# Reshaping an antibody against a DUF5348 protein

The starting design was an antibody Fv, a pair of heavy and light variable domains, modelled against a DUF5348 domain-containing protein from Bacillota. Every structure and outcome here is a computed prediction, unverified by experiment.

Target: MMRRGVEMRYDSQQDRWVVVLGNREYGLHCGEYFQLLVGKTNIACRLELDSEWYVIMQDVRLNLKIQETYRVII

Starting design: VH: EVQLVQSGAEVKKPGSSVKVSCKASGGSFRDHVTSWVRQAPGQGLEWMGGYIPIIDKANYAQKFQGRVTITADESTSTAYMELSSLRSEDTAVYYCARGLEPSEDNPNRPLDAFGYWGQGTLVTVSS VL: DIQMTQSPSSLSASVGDRVTITCRASQSVRIFLNWYQQKPGKAPKLLIYDADTLQSGVPSRFSGSGSGTDFTLTISSLQPEDFATYYCQQHLSLPRTFGQGTKLEIK

Predicted complex (target, then binder):
């Protein structure tokens, strides 16, 4: 089963969200843009951090759940 | 051991462009972001941007957006930084830099902990 | 952009002294703060990454502490080879930003 995009998960040891690219990882920074996959929809967003990790999608904030795995196009 | 070797010093006129190369040996080119940092005479360090081979994407500091292009040639393990529309305040030493290699002792090292630096390339912009 | 402000801008100290250099971020960078040493005519050298992790090959007299907005680099017993300029660097946010530097001179 082929899945769209790549995995984005929270790495608690690095305190950073990482994108999994085969056997390699790329650590995301605040201010970095990517597309979040929600169902069959791609939503452009930017990663940010205040007291919680979140993404800004146009005008809307979505807090990221550190136990969740997300799919992204970067 | 990772080594970064940069191209030689350049003297440029205002309005021209410069392209600095950074050849890597040792380590995996694809696994590391190559960042570019400059230092004007007597001044501090300024991050310009970086190229991320595994996603084929460059990030730039806003100050340089539109004037800087950071690229790479994986087949030769060489990164490039081109700065256009040069001005006298672009006179600086330009460094390439790379993050630390992961190891058993430090498996979670950040890619932006610049443990490896090129020797620097002086670019002088004079009229 | 996150501004990084170092204190002091310069200082003079004697061999054997304990030296502290501080770095303050304009907003929290959590632990994502590195320290570099630079000697004249040379590229920077990584000393400490992620606030308090000593880079391999760096003498144990160097240590880092702090989180959030306030960070400290400490040299517990200054040696003649420690004469250099020191920079902090945050890597939480793009663009990565450096402090303006602290020049350490030996009396």
């Amino acid at each position: 089963m082929m899945r769209r995009g790549v995995e984005m998960r929270y790495d608690s040891q690095q305190d950073r969200w990482v994108v999994v690219l085969g056997n390699r990882e790329y650590g995301l920074h605040c201010g970095e843009y990517f597309q979040l996959l929600v169902g069959k929809t791609n939503i452009a967003c930017r990663l940010e951090l205040d007291s919680e990790w979140y993404v800004i999608m146009q005008d809307v904030r979505l807090n990221l759940k550190i136990q969740e795995t997300y799919r992204v196009i970067i | 051991e990772v080594q970064l070797v940069q191209s030689g010093a350049e003297v440029k006129k205002p309005g021209s462009s410069v392209k600095v190369s950074c050849k890597a040996s040792g380590g995996s080119f694809r696994d590391h972001v190559t960042s570019w940092v400059r230092q004007a005479p007597g001044q501090g360090l300024e991050w310009m941007g970086g190229y991320i081979p595994i996603i084929d994407k460059a990030n730039y500091a806003q100050k340089f957006q539109g004037r800087v292009t950071i690229t790479a040639d994986e087949s030769t393990s060489t990164a490039y930084m081109e700065l256009s529309s040069l001005r006298s305040e672009d006179t600086a030493v330009y460094y390439c830099a790379r993050g630390l290699e992961p190891s058993e002792d430090n498996p979670n090292r950040p890619l932006d902990a610049f443990g490896y630096w090129g020797q620097g390339t002086l670019v002088t912009v004079s009229s | 952009d996150i501004q990084m402000t170092q204190s002091p801008s310069s200082l003079s100290a004697s061999v054997g002294d304990r030296v502290t250099i501080t770095c303050r971020a304009s907003q929290s960078v959590r632990i994502f703060l590195n320290w570099y040493q630079q000697k004249p005519g040379k590229a920077p050298k990584l000393l400490i990454y992620d606030a308090d992790t000593l880079q391999s090959g760096v003498p144990s007299r160097f240590s880092g502490s702090g989180s959030g907005t306030d960070f400290t680099l400490t040299i517990s017993s200054l040696q003649p080879e420690d004469f250099a300029t020191y920079y902090c660097q945050q890597h939480l946010s793009l663009p990565r930003t450096f402090g303006q530097g602290t020049k350490l001179e030996i009396k």

Binder residues carry H: for the heavy chain or L: for the light chain, and target residues have no prefix. Numbering runs sequentially along each chain rather than following an antibody scheme.

The Fv sat across a site made mostly of strands. In CDR-H1, H:Asp31 formed a salt bridge with Arg24, while CDR-H2 laid isoleucines against a hydrophobic patch of Leu21, Tyr26 and Ile74. CDR-H3 reached Gln13, Gln14 and His29. On the light chain, CDR-L1 met Asp15, Arg16 and Leu49, and CDR-L3 paired its backbone with that of Cys30.

Each candidate was built from the best design so far and compared with it.

## 1. L:L94Y

Put simply, L:L94Y was predicted to make this binder stick to the target less tightly, so leucine stayed. In CDR-L3, L:Leu94 had packed against His29 and Glu32 and made a backbone hydrogen bond with Cys30. Tyrosine preserved all of this, and L:Ser93 began touching Cys30, but the heavy chain lost contacts with Gln13, Leu21 and Arg24. The larger ring may have nudged the whole Fv.

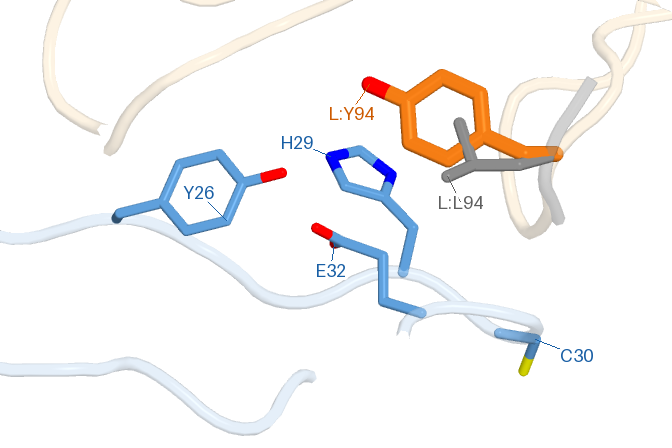
L:L94Y near Tyr26, His29, Cys30 and Glu32, with the old side chain gray, the new one orange and target residues blue. The close-ups each come from a single predicted structure, whose polar contacts are dashed; the description keeps to bonds found in a majority of the models.

## 2. H:I54L and H:D112H

Per the model, binding moved upward after H:I54L and H:D112H, and both were carried forward. In CDR-H2, leucine kept isoleucine's contact with Leu21 but traded Tyr26 for Arg24. In CDR-H3, H:Asp112 had hydrogen-bonded to His29, whereas histidine rested against Arg16. Nearby, H:Arg109 gained packing on Gln14 and H:Asn108 lost its bond to Gln13. Neither replacement was tried alone, so the credit could not be divided.

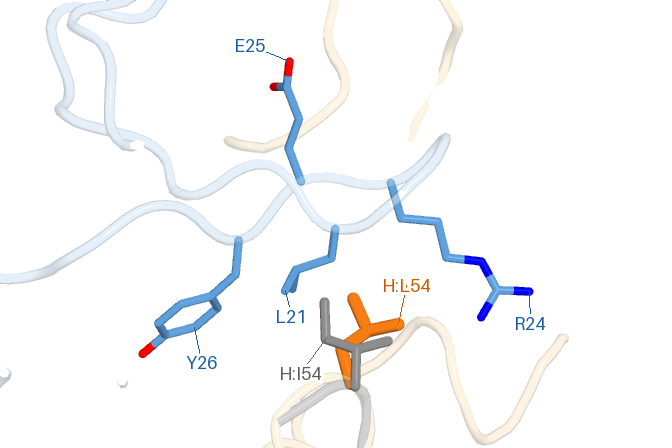
H:I54L beside Leu21, Arg24, Glu25 and Tyr26.

## 3. L:L94P

With L:L94P, the predicted affinity fell sharply, and the candidate was dropped. The model could no longer place the Fv reliably. Proline lacks an amide hydrogen and restricts the backbone, so it plausibly disrupted the pairing with Cys30 that both leucine and tyrosine had maintained.

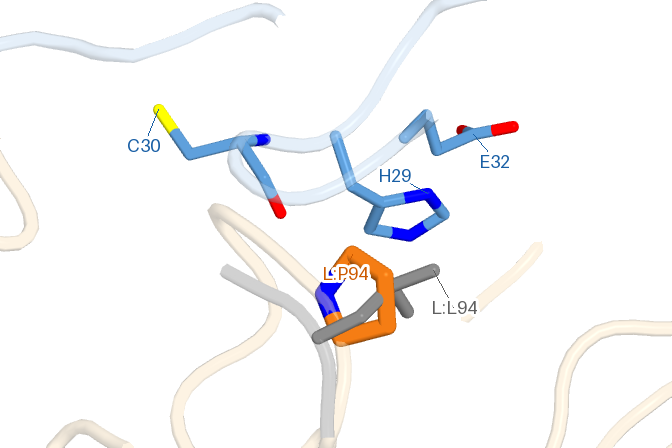
L:L94P laid onto the earlier design's pose, near His29, Cys30 and Glu32.

## 4. L:H91F

Against the best design so far, L:H91F came out weaker in the prediction, and histidine stayed. In CDR-L3, L:His91 had hydrogen-bonded to Arg16 through both backbone and side chain. Phenylalanine kept the backbone bond, but its ring could only pack against the arginine. This suggested that a polar partner served Arg16 better than a nonpolar ring of similar size.

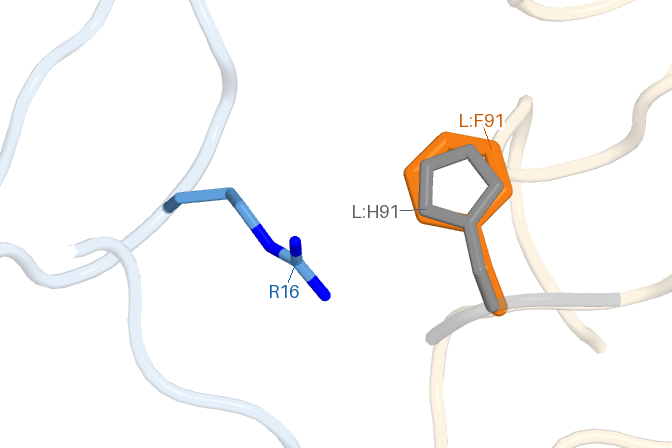
L:H91F next to Arg16.

## 5. H:R30N and L:L92K

Together, H:R30N and L:L92K were predicted to loosen the binder's hold, and neither was kept. In CDR-H1, H:Arg30 had packed against Arg24 despite their like charges, while asparagine only grazed it. In CDR-L3, lysine retained leucine's contacts with Cys30 and Leu49 and added a hydrogen bond to the Leu49 backbone. Lost packing or a charge in a greasy spot could have been the cost, but the pair left this unresolved.

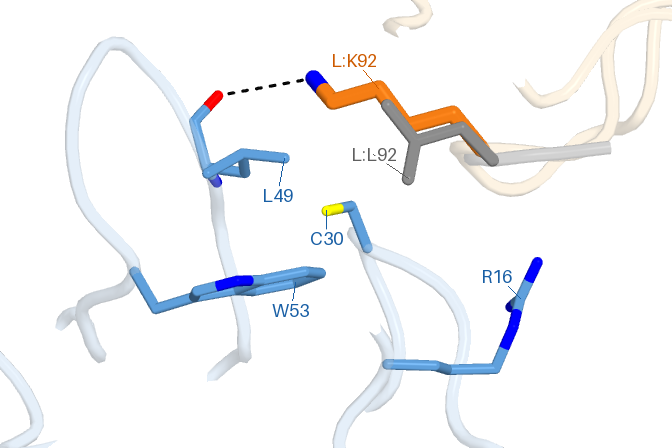
L:L92K among Arg16, Cys30, Leu49 and Trp53.

## 6. H:N59F

Modelled binding moved steeply downward after H:N59F, so asparagine remained. From CDR-H2, H:Asn59 had hydrogen-bonded to Glu32. Phenylalanine could not, and it only brushed Tyr26 and His29. Although L:Arg96 gained packing on His29, H:Ile55 lost it on Tyr26. The ring apparently removed a useful polar contact without finding a pocket of its own.

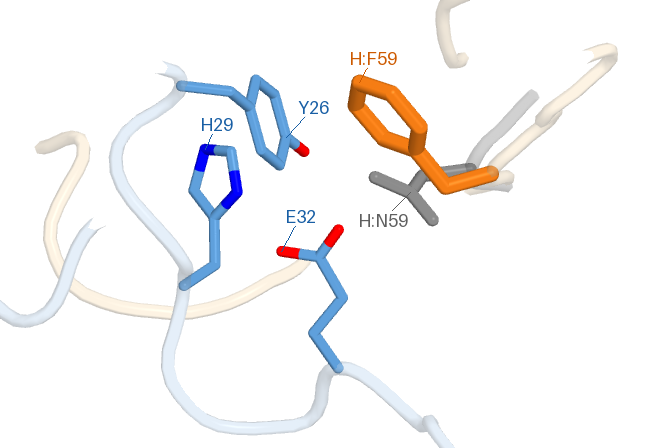
H:N59F near Tyr26, His29 and Glu32.

## 7. L:F32S

With L:F32S, the computed affinity rose, and this became the best design so far. In CDR-L1, phenylalanine had been leaning on Asp15, whereas serine hydrogen-bonded to Arg16. A small hydroxyl probably suited this charged patch better.

The interface also resettled. L:Ile31 packed against Asp15, L:Leu92 reached Trp53, and H:Asn59 bonded to Tyr26, while CDR-H3 gave up some packing on Gln14 and Arg16.

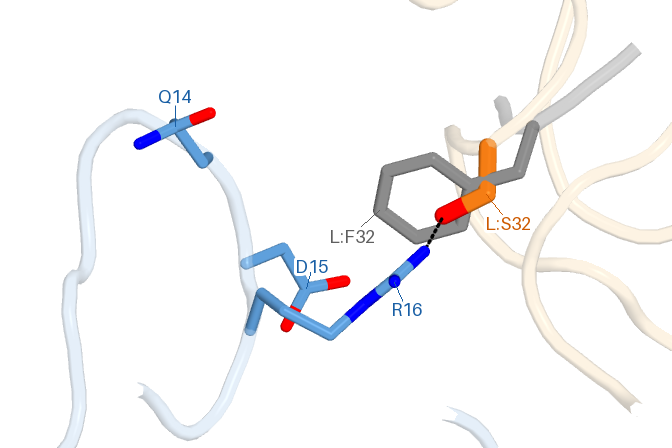
L:F32S beside Gln14, Asp15 and Arg16.

## 8. H:D31N and H:P102L

Compared with the best design so far, H:D31N with H:P102L was predicted to be far weaker, and both were discarded. H:Asp31 had formed a salt bridge with Arg24, which H:Pro102 in CDR-H3 scarcely reached. The candidate had no dependable binding pose. Losing the charge or loosening the loop might have been responsible, and this candidate could not tell them apart.

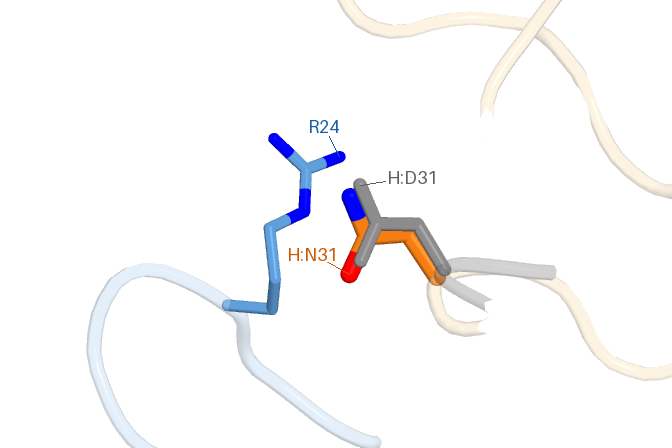
H:D31N laid onto the earlier design's pose, next to Arg24.

## 9. H:I55V

In short, H:I55V was predicted to make the binder stick more tightly, and it was kept. Isoleucine had touched Leu21 and Ile74, while the shorter valine touched only Ile74. The gains lay elsewhere: H:Lys57 packed on Ile74, H:His32 packed on Arg24, and H:Glu101 formed a salt bridge with Arg24, though L:Leu92 slipped off Leu49. Trimming CDR-H2 may have let the heavy chain seat better.

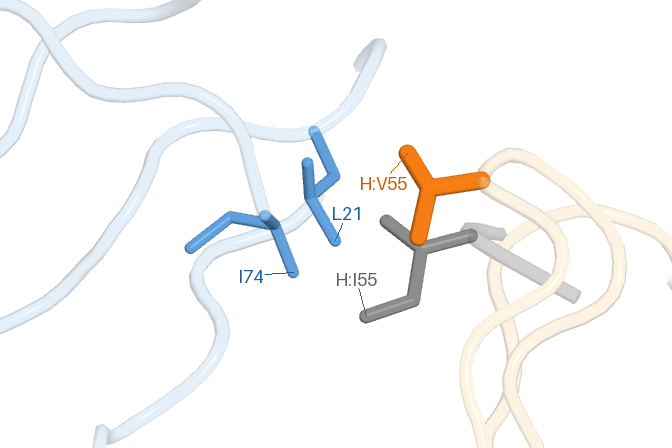
H:I55V near Leu21 and Ile74.

## 10. H:V55W and L:S93I

Per the model, binding moved downward after H:V55W and L:S93I, so neither was adopted. Tryptophan spread beyond Ile74 to Val19, Leu21 and Tyr26. In CDR-L3, isoleucine packed against Cys30, where serine had made only glancing contact. However, H:Ile52 lost its packing on Tyr26. Crowding by tryptophan would fit the earlier preference for valine, but the light-chain replacement could also have contributed.

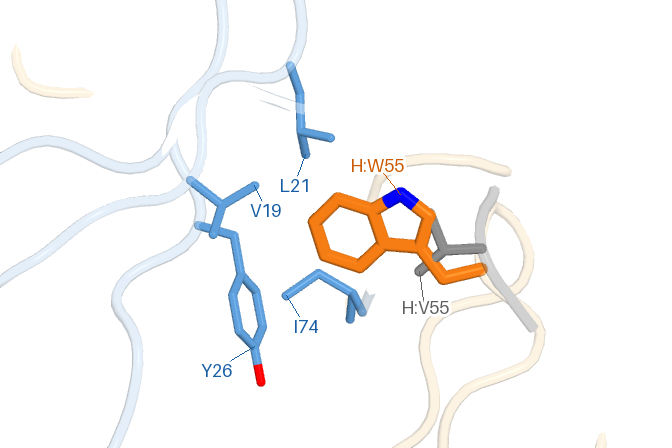
H:V55W among Val19, Leu21, Tyr26 and Ile74.

## 11. H:D31N

With H:D31N alone, the expected affinity fell a long way, and aspartate stayed. H:Asp31 had been packed against Arg24. With asparagine, the Fv adopted a different pose, in which this residue touched Thr41 and bonded to the Asn42 backbone. Since the two side chains are nearly the same size, the negative charge probably helped hold the Fv at its site. This replacement could therefore have been enough to explain candidate 8.

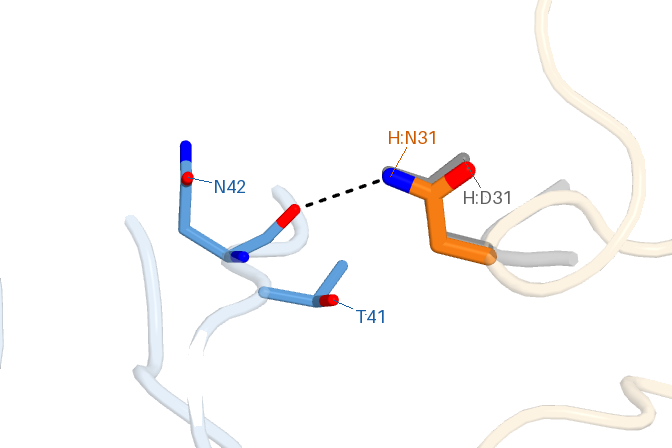
H:D31N near Thr41 and Asn42, with the old binder laid onto the new pose.

## 12. H:H32E and L:Q55H

Set against the best design so far, H:H32E with L:Q55H was stronger in the model, and both were carried forward. In CDR-H1, glutamate turned histidine's hydrogen bond with Arg24 into a salt bridge while still packing against it. The backbone of H:Ser28 also bonded to Arg24, H:Asp31 bonded to the Asn23 backbone, and H:Val55 reached Leu21. L:Arg30 lost some packing on Asp15.

Neither glutamine nor histidine at L:55, in CDR-L2, made lasting contact with the target. That made glutamate the likelier contributor, although it was never tested alone.

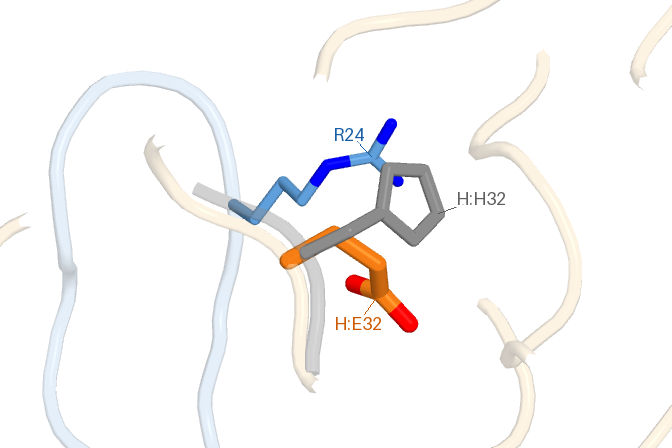
H:H32E next to Arg24.

## 13. H:S28N

Put simply, H:S28N left the binder sticking about as before in the prediction, and serine was retained. Its backbone bond to Arg24 gave way to a faint contact between asparagine and Asn23. The H:Asp31 salt bridge and L:Leu92's packing on Leu49 also went, but so did a like-charge approach between H:Arg98 and Arg24. These changes may have offset one another.

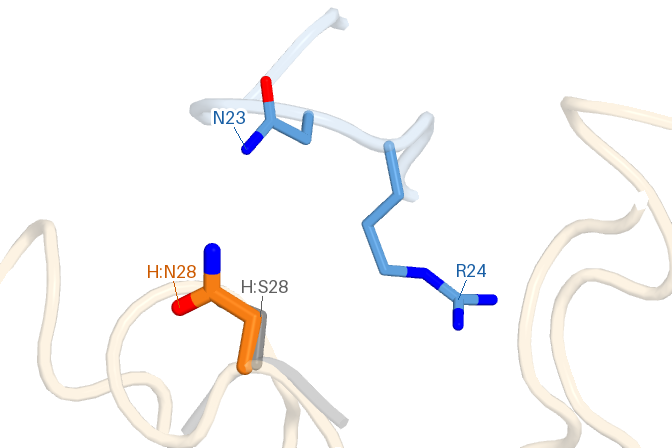
H:S28N near Asn23 and Arg24.

## 14. L:R30F

According to the model, binding dropped steeply after L:R30F, and arginine stayed. In CDR-L1, L:Arg30 had formed a salt bridge with Asp15 while packing against Leu49. With phenylalanine, the model found no convincing pose. A ring can offer hydrophobic surface, but it presumably could not replace the charge pairing.

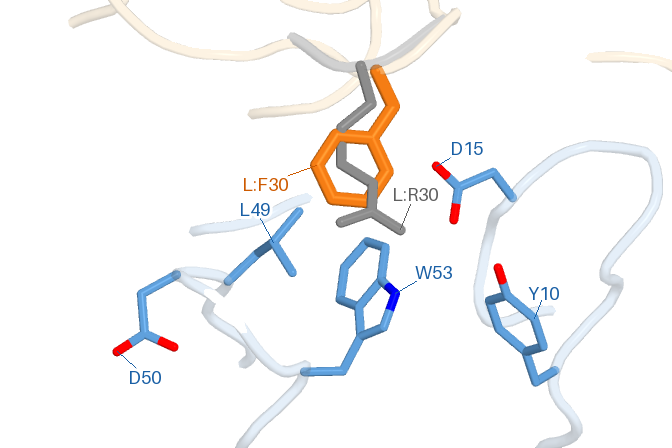
L:R30F laid onto the earlier design's pose, near Tyr10, Asp15, Leu49, Asp50 and Trp53.

## 15. L:R30I

With L:R30I, the predicted affinity fell heavily, and this candidate was set aside too. Again the Fv could not be placed with confidence. Aromatic and branched side chains had now fared alike, pointing to the loss of arginine's charge and reach toward Asp15 as the shared cause.

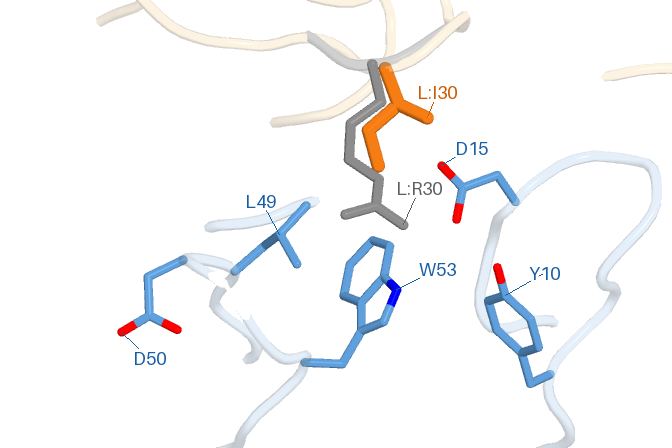
L:R30I laid onto the earlier design's pose, near Tyr10, Asp15, Leu49, Asp50 and Trp53.

## What this target wants

The best design overall was candidate 12, carrying H:H32E, H:I54L, H:I55V, H:D112H, L:F32S and L:Q55H. It was predicted to bind far better than the start, with a confidently modelled interface.

Final design: VH: EVQLVQSGAEVKKPGSSVKVSCKASGGSFRDEVTSWVRQAPGQGLEWMGGYIPLVDKANYAQKFQGRVTITADESTSTAYMELSSLRSEDTAVYYCARGLEPSEDNPNRPLHAFGYWGQGTLVTVSS VL: DIQMTQSPSSLSASVGDRVTITCRASQSVRISLNWYQQKPGKAPKLLIYDADTLHSGVPSRFSGSGSGTDFTLTISSLQPEDFATYYCQQHLSLPRTFGQGTKLEIK

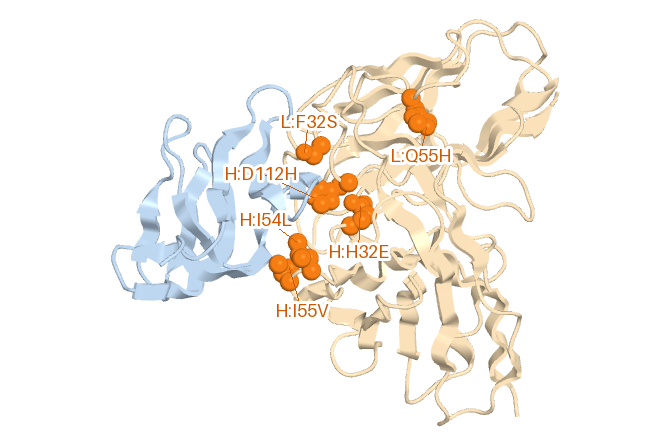
The final complex, with the target pale blue, the binder pale orange and side chains that differ from the start as orange spheres.

The predictions favored complementary charges on both sides of the site. Arg24 was met by the acidic H:Asp31, H:Glu32 and H:Glu101, and Asp15 by L:Arg30. They also favored hydrogen-bonding side chains: L:Ser32 and L:His91 for Arg16, and H:Asn59 for Tyr26 and Glu32.

Modest aliphatic residues suited the hydrophobic surfaces. H:Ile52, H:Leu54 and H:Val55 covered the patch of Leu21, Tyr26 and Ile74, with H:His112 ending up against Tyr26, Gly27 and His29. L:Leu92 and L:Leu94 supplied packing while pairing their backbones with Cys30.

The changes to avoid, by these predictions, were removing the charge at H:31 or L:30, putting proline or tyrosine at L:94, and replacing the polar residues at H:59 or L:91 with phenylalanine.